The starting design was a nanobody modelled against a BolA family transcriptional regulator, with CDR2 lying on a helical patch of the target and CDR3 reaching across the neighbouring strands.

Target sequence: MTYAERMRHKLTEGLAPARLEIEDDSNRHHGHAGSHPSGETHFTVRVVSEKFRGLGRVARQRLVYGLLKDELTERVHALALETKAPGE

Starting nanobody: QLQLVESGGGLVQAGGSMRLSCAASRNIDNYNPGWHRQAPGKQRELVAKIIVDLILYADSVKGRFTISRDNTKNTVYLQMNSLKVEDTAVYYCAAYDTDTKTEYWGQGTQVTVSS

Predicted structure:
Amino acid sequence: MTYAERMRHKLTEGLAPARLEIEDDSNRHHGHAGSHPSGETHFTVRVVSEKFRGLGRVARQRLVYGLLKDELTERVHALALETKAPGE
Amino acid sequence: QLQLVESGGGLVQAGGSMRLSCAASRNIDNYNPGWHRQAPGKQRELVAKIIVDLILYADSVKGRFTISRDNTKNTVYLQMNSLKVEDTAVYYCAAYDTDTKTEYWGQGTQVTVSS
Repeated sequence: MTYAERMRHKLTEGLAPARLEIEDDSNRHHGHAGSHPSGETHFTVRVVSEKFRGLGRVARQRLVYGLLKDELTERVHALALETKAPGE
Repeated sequence: QLQLVESGGGLVQAGGSMRLSCAASRNIDNYNPGWHRQAPGKQRELVAKIIVDLILYADSVKGRFTISRDNTKNTVYLQMNSLKVEDTAVYYCAAYDTDTKTEYWGQGTQVTVSS
């Protein structure tokens, strides 16, 4: 199972998102320190979930990063986030 | 762009302690800072990372190392206690800007733990 697939499963279970996009950005950083030969070190996640309603930016980040603690420890060096409630 | 400069490395006996500092050339409040290390012949590995208020440690350093930051000084620290020979590595400070998707690395500081 790829790290992108692991993250999709965890975010789907944890946030029940109306929309979930996971983009592997690792090619922008190929050859840099912190890259990995198999990639999957840098991602952008765009997620729409009702669970974000009423939460500020920092609280939304905590929710997402908390769900992905294992991936962020193991391989995913960097994660850019776009978090919205439906209708935002 | 952002520059990161590590300091505090050197030679230390096993069981000893050492504190590394990473000075940033500008404010890094919105960045995810961390420490990585690379031993000879091995891949660079995560040591510790701060993501907002979440702190992550590699299993090999849990309970011995502490990452912290002082945003008023644009500085990130790594306190290393109970050092072992296997902690010998070049230690690199890193910071990731989630807005521009740009990563920054320092040049590294050598830590050598002698038995």

All structures and effects described here came from computation, and none was checked in the lab. Residues are numbered sequentially along each chain, not by an antibody scheme. Each step was made from and compared with the reference, meaning the best design up to that point.

The first step changed the nanobody's lysine 49 to leucine, lysine 101 to phenylalanine and glutamate 103 to lysine. Lys49 had hydrogen-bonded to the target backbone at Val76 and His77, Lys101 had formed a salt bridge with target Asp25, and Glu103 had hydrogen-bonded to target His42 and His77. Predicted affinity decreased sharply, and no reliable binding pose emerged. Removing three polar anchors together was probably too much.

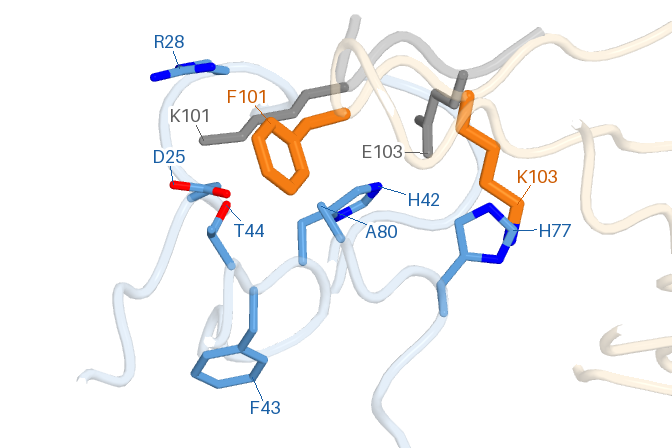
Lysine 101 to phenylalanine and glutamate 103 to lysine are overlaid on the earlier pose, with old side chains gray, new ones orange, and target residues including Asp25, His42 and His77 blue. These views use one predicted model apiece and draw its polar contacts as dashes; the discussion ignores those that don't recur across predictions.

Next came tyrosine 57 to phenylalanine and aspartate 99 to asparagine, at positions that only grazed target Thr73 and Arg57, respectively. Predicted affinity was essentially unchanged, and the start remained the reference. Phe57 still brushed Thr73 and Asn99 had no lasting contact, suggesting that both were peripheral.

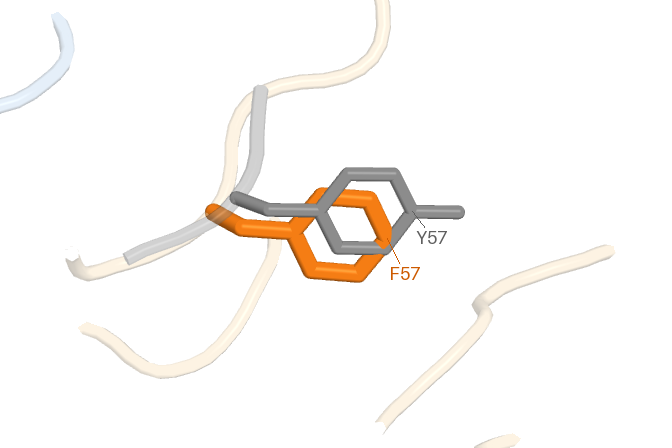
Tyrosine 57 to phenylalanine is shown, with no target residue near enough to draw.

The third step paired tyrosine 96 to phenylalanine with glutamate 103 to lysine. Tyr96 had rested on target Ala78, while Glu103 had held the two target histidines. The pair was predicted to destabilize the complex severely. The nanobody could not be placed with confidence, possibly because lysine cannot accept hydrogen bonds as a carboxylate does.

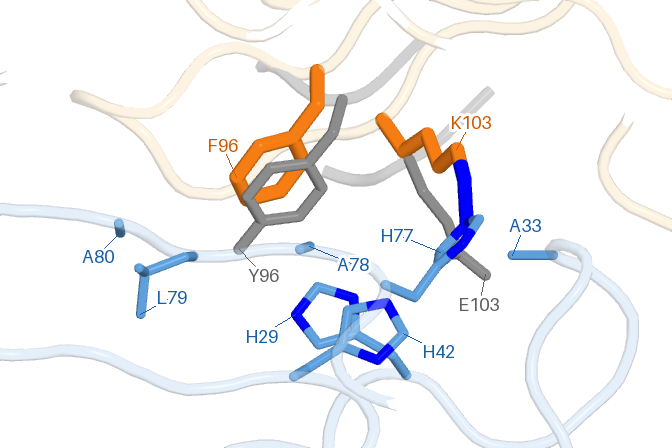
Tyrosine 96 to phenylalanine and glutamate 103 to lysine appear near target His42, His77 and Ala78.

Asparagine 32 to arginine, at a position lightly touching target Tyr65, was then combined with glutamate 103 to arginine. A large decrease in predicted affinity followed, with no dependable pose. All three variants with a positive charge at 103 had fared badly, though each carried other substitutions too.

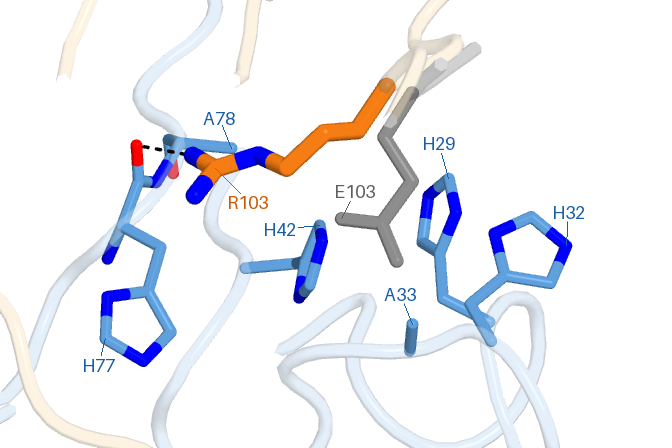
Glutamate 103 to arginine is drawn with target His29, His42 and His77.

Step five changed isoleucine 51 to leucine and threonine 98 to proline. Ile51 had sat against target Tyr65 and Leu72, and Thr98 against target Ala80. Predicted affinity increased greatly, making this the new reference. Leu51 kept the same partners and Pro98 only brushed the strand, but Asn32 gained a hydrogen bond to target Tyr65 and Tyr96 reached target Leu79. Leucine may have fitted the helix better, or proline may have stiffened CDR3 in a useful shape.

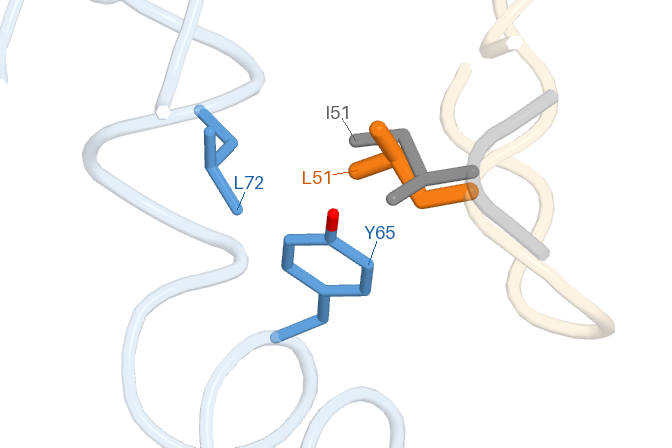
Isoleucine 51 to leucine is shown against target Tyr65 and Leu72.

The following step combined leucine 51 to isoleucine, leucine 54 to methionine and tyrosine 96 to phenylalanine. Both leucines had touched target Tyr65, and Tyr96 had covered target Ala78 and Leu79. The set was predicted to destabilize the complex. Met54 additionally reached target Gly66 and Lys69, but Asn32 lost its hydrogen bond and Lys49 lost those to the target backbone at Leu72 and Val76. The extra packing apparently did not compensate.

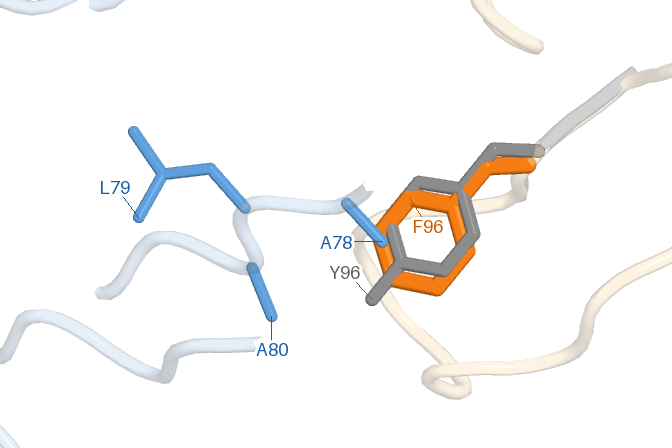
Tyrosine 96 to phenylalanine appears beside target Ala78, Leu79 and Ala80.

Step seven changed aspartate 29 to alanine and glutamate 103 to aspartate. Asp29 had no stable partner, while Glu103 was hydrogen-bonded to target His42. Predicted affinity increased, and both substitutions were carried forward. Asp103 bonded to target His29, His42 and His77, and the backbone of Lys101 also engaged that His29. This richer network may have helped, although a contribution from Ala29 could not be excluded.

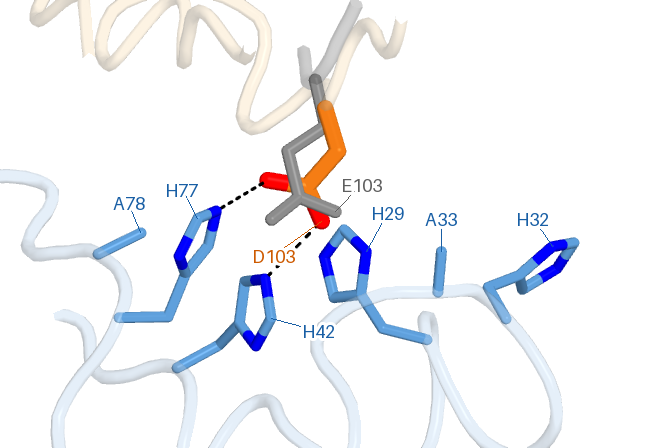
Glutamate 103 to aspartate is shown among target His29, His42 and His77.

Leucine 56 to glutamate, tyrosine 96 to arginine and aspartate 99 to glycine came next. On the target, Leu56 had contacted Leu72, Tyr96 had lain against His42 and Ala78, and Asp99 had skimmed Arg57. Predicted affinity decreased steeply, and no trustworthy pose remained. Putting charges into two packing positions was a plausible cause.

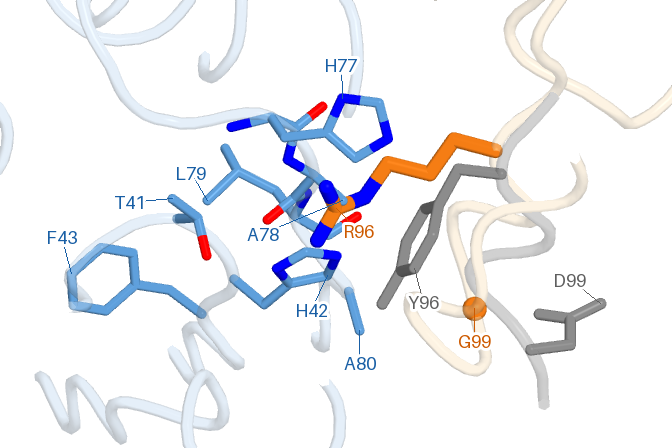
Tyrosine 96 to arginine and aspartate 99 to glycine are overlaid on the earlier pose near target His42, Ala78 and Ala80.

The ninth step changed aspartate 53 to glutamine, alanine 94 to phenylalanine and lysine 101 to glutamine. Asp53 and Lys101 had formed salt bridges with target Arg62 and Asp25, respectively, and Ala94 had just reached target His77. These substitutions were predicted to destabilize the complex. Gln53 still hydrogen-bonded to Arg62 and Phe94 leaned on His77, but Gln101 retained only target Ala80. Losing both salt bridges likely outweighed the added packing.

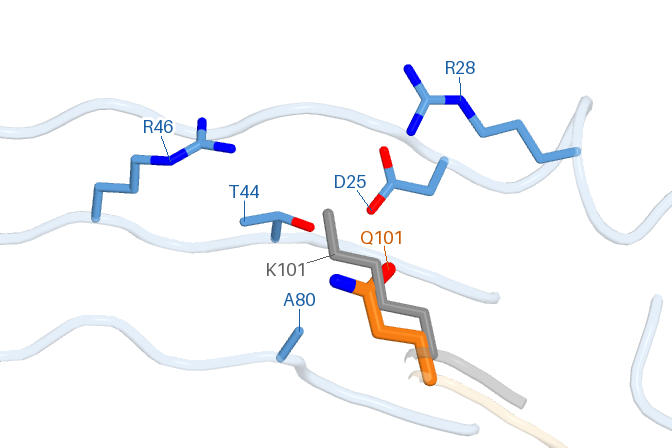
Lysine 101 to glutamine is drawn with target Asp25, Thr44 and Ala80.

Valine 52 to alanine was then tried with tyrosine 57 to lysine. Val52 had touched target Gln61 and Tyr65, while Tyr57 had scarcely met target Thr73. Predicted affinity held about level, so the reference stayed. Ala52 kept Tyr65 and Lys57 remained marginal, suggesting that the Gln61 contact was dispensable.

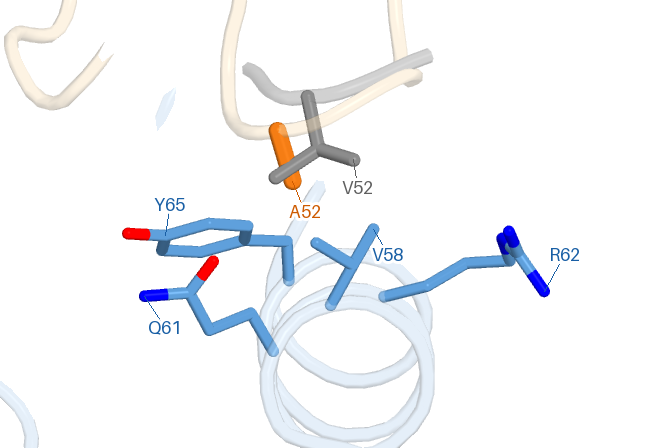
Valine 52 to alanine is shown facing target Val58, Gln61, Arg62 and Tyr65.

Step eleven changed tyrosine 96 to isoleucine and aspartate 99 to threonine, replacing the ring on target His42 and Ala78 and a faint contact with target Arg57. The result was a decrease in predicted affinity. Ile96 lay against target His77 and Ala78, Thr99 grazed target Ala80, and the hydrogen bonds from Lys49 to target His77 and from Lys101 to target His29 disappeared. Since position 99 had tolerated a change before, losing the tyrosine was the likelier cause.

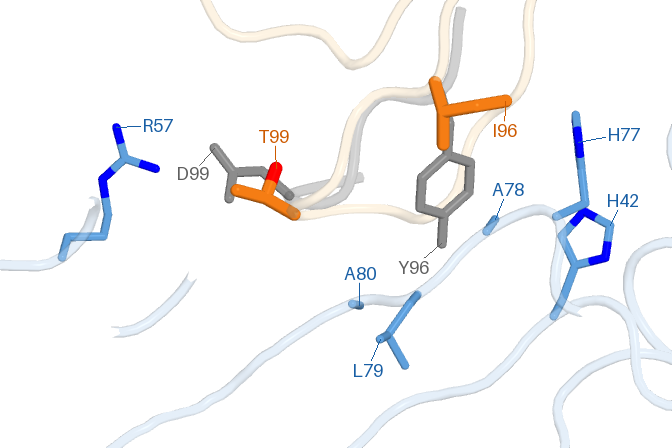
Tyrosine 96 to isoleucine and aspartate 99 to threonine appear with target His42, Arg57, His77 and Ala78.

Next were asparagine 32 to isoleucine and valine 52 to leucine. Both old residues had contacted target Tyr65, Asn32 through a hydrogen bond. Predicted affinity decreased. Leu52 extended to target Val58, but Ile32 made only glancing contacts and could not supply the hydrogen bond, which may explain the loss.

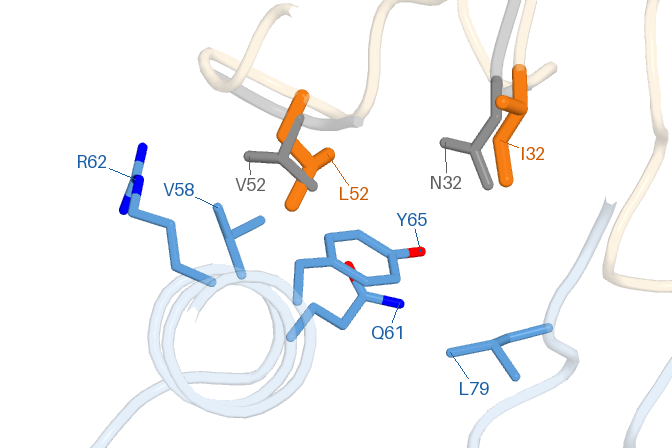
Valine 52 to leucine and asparagine 32 to isoleucine are shown near target Val58, Tyr65 and Leu79.

Step thirteen paired valine 52 to leucine with aspartate 99 to glutamate, at positions touching target Gln61 and Tyr65 and, faintly, Arg57. The predicted stability of the complex hardly moved, and neither was kept. Leu52 added target Val58 and Arg62 to no evident benefit, while Glu99 found no steady partner. This pointed to Ile32 as the problem in the previous step.

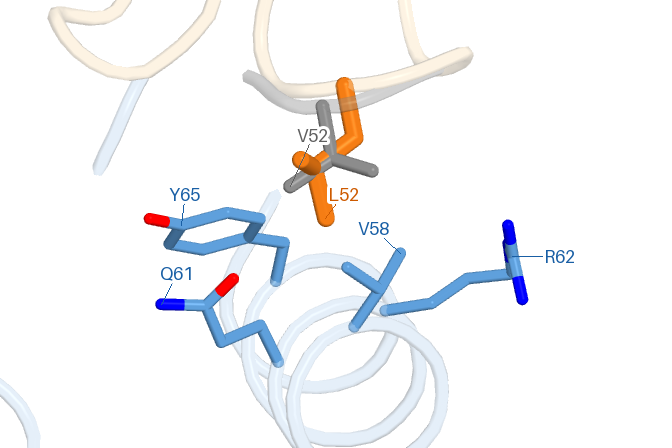
Valine 52 to leucine is drawn against target Val58, Gln61, Arg62 and Tyr65.

Then came lysine 49 to isoleucine, aspartate 53 to tyrosine and proline 98 to isoleucine. On the target, Lys49 had bonded to the backbone of Leu72, Val76 and His77, Asp53 had paired with Arg62, and Pro98 had rested on Ala80. The combination was predicted to destabilize the complex greatly. No credible pose was available to inspect, but the new side chains could not have reproduced those backbone bonds or the salt bridge.

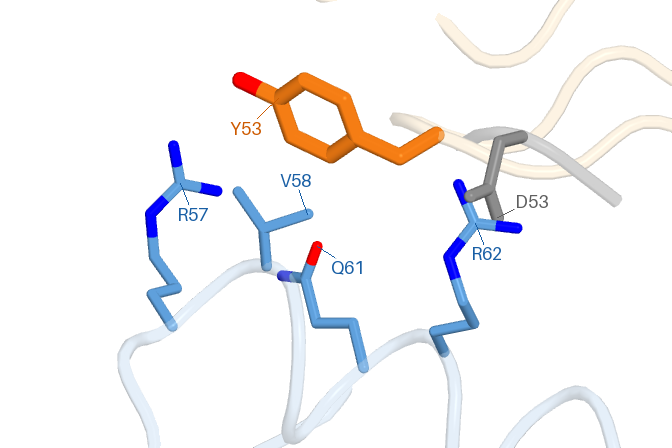
Aspartate 53 to tyrosine appears beside target Arg57, Val58, Gln61 and Arg62.

Step fifteen changed isoleucine 55 to leucine, threonine 102 to serine and aspartate 103 to glutamate. Only Asp103 had steady partners, target His29, His42 and His77. Predicted affinity increased, and this variant became the reference. Glu103 bonded only to His42, and Leu55 and Ser102 made no lasting contacts. However, Pro98 gained a backbone-to-backbone hydrogen bond with target Leu81, and Tyr96 regained target Leu79. CDR3 may have settled better along the strand, though no single substitution could be credited.

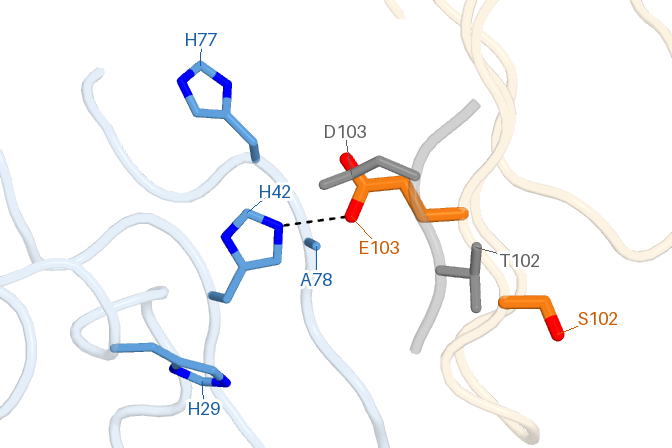
Aspartate 103 to glutamate and threonine 102 to serine are shown with target His29, His42, His77 and Ala78.

Leucine 51 to isoleucine and tyrosine 96 to phenylalanine followed. Leu51 had contacted target Tyr65 and Leu72, while Tyr96 had lain along target residues 78 to 80 and hydrogen-bonded to the Ala80 backbone. Predicted affinity decreased sharply. Both replacements kept their packing partners, yet the hydrogen bonds from positions 32, 96 and 98 vanished. The missing hydroxyl and the altered branching at 51 may have shifted the fit.

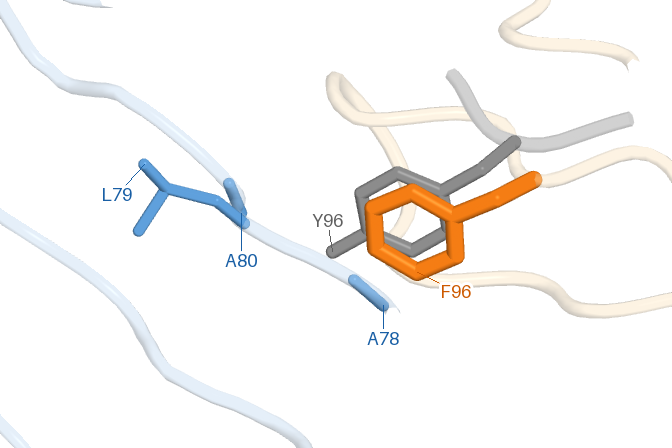
Tyrosine 96 to phenylalanine is drawn along target Ala78, Leu79 and Ala80.

Step seventeen combined asparagine 32 to tryptophan, leucine 51 to isoleucine and tyrosine 96 to phenylalanine, altering the same two sites plus the hydrogen-bond partner of target Tyr65. This was predicted to destabilize the complex strongly. Trp32 spread over target Tyr65, Leu72 and Leu79, but the hydrogen bonds to target Tyr65, Ala80 and Leu81 were absent. Added bulk seemed a poor replacement for them.

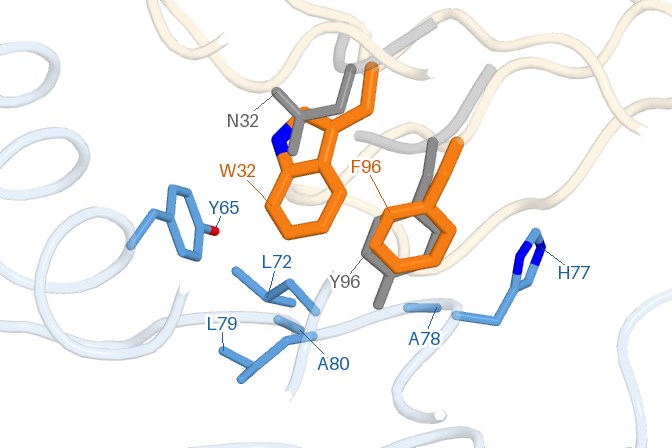
Tyrosine 96 to phenylalanine and asparagine 32 to tryptophan appear with target Tyr65, Leu72, Leu79 and Ala80.

The best design overall came from step fifteen, with a confidently modelled interface and much higher predicted affinity than the start. It differed from the start by Ala29, Leu51, Leu55, Pro98 and Ser102.

Final nanobody: QLQLVESGGGLVQAGGSMRLSCAASRNIANYNPGWHRQAPGKQRELVAKILVDLLLYADSVKGRFTISRDNTKNTVYLQMNSLKVEDTAVYYCAAYDPDTKSEYWGQGTQVTVSS

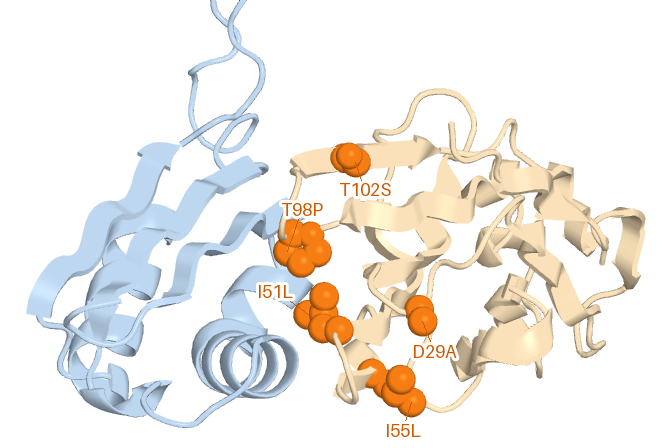
The whole final complex is shown with the target pale blue, the nanobody pale orange and the side chains that differ from the start as orange spheres.

On the target's helical patch, the predictions favored hydrophobic packing on Tyr65 and Leu72, supplied by binder Leu51, Leu54 and Leu56. Around it they favored specific polar partners: Asn32 for target Tyr65, Lys49 for the target backbone and Asp53 for target Arg62. Along the strands, they favored Tyr96 and Pro98 against target residues 78 to 81, Lys101 for target Asp25, and an acid of either length at 103 for target His42. Binder positions 52, 57 and 99 tolerated the changes seen in the neutral steps.

Because substitutions always came in groups, these individual preferences remained inferences. The predictions argued against a positive charge at 103, charges at the packing positions 56 and 96, combining Ile51 with Phe96, and trading hydrogen bonds or salt bridges for extra hydrophobic bulk.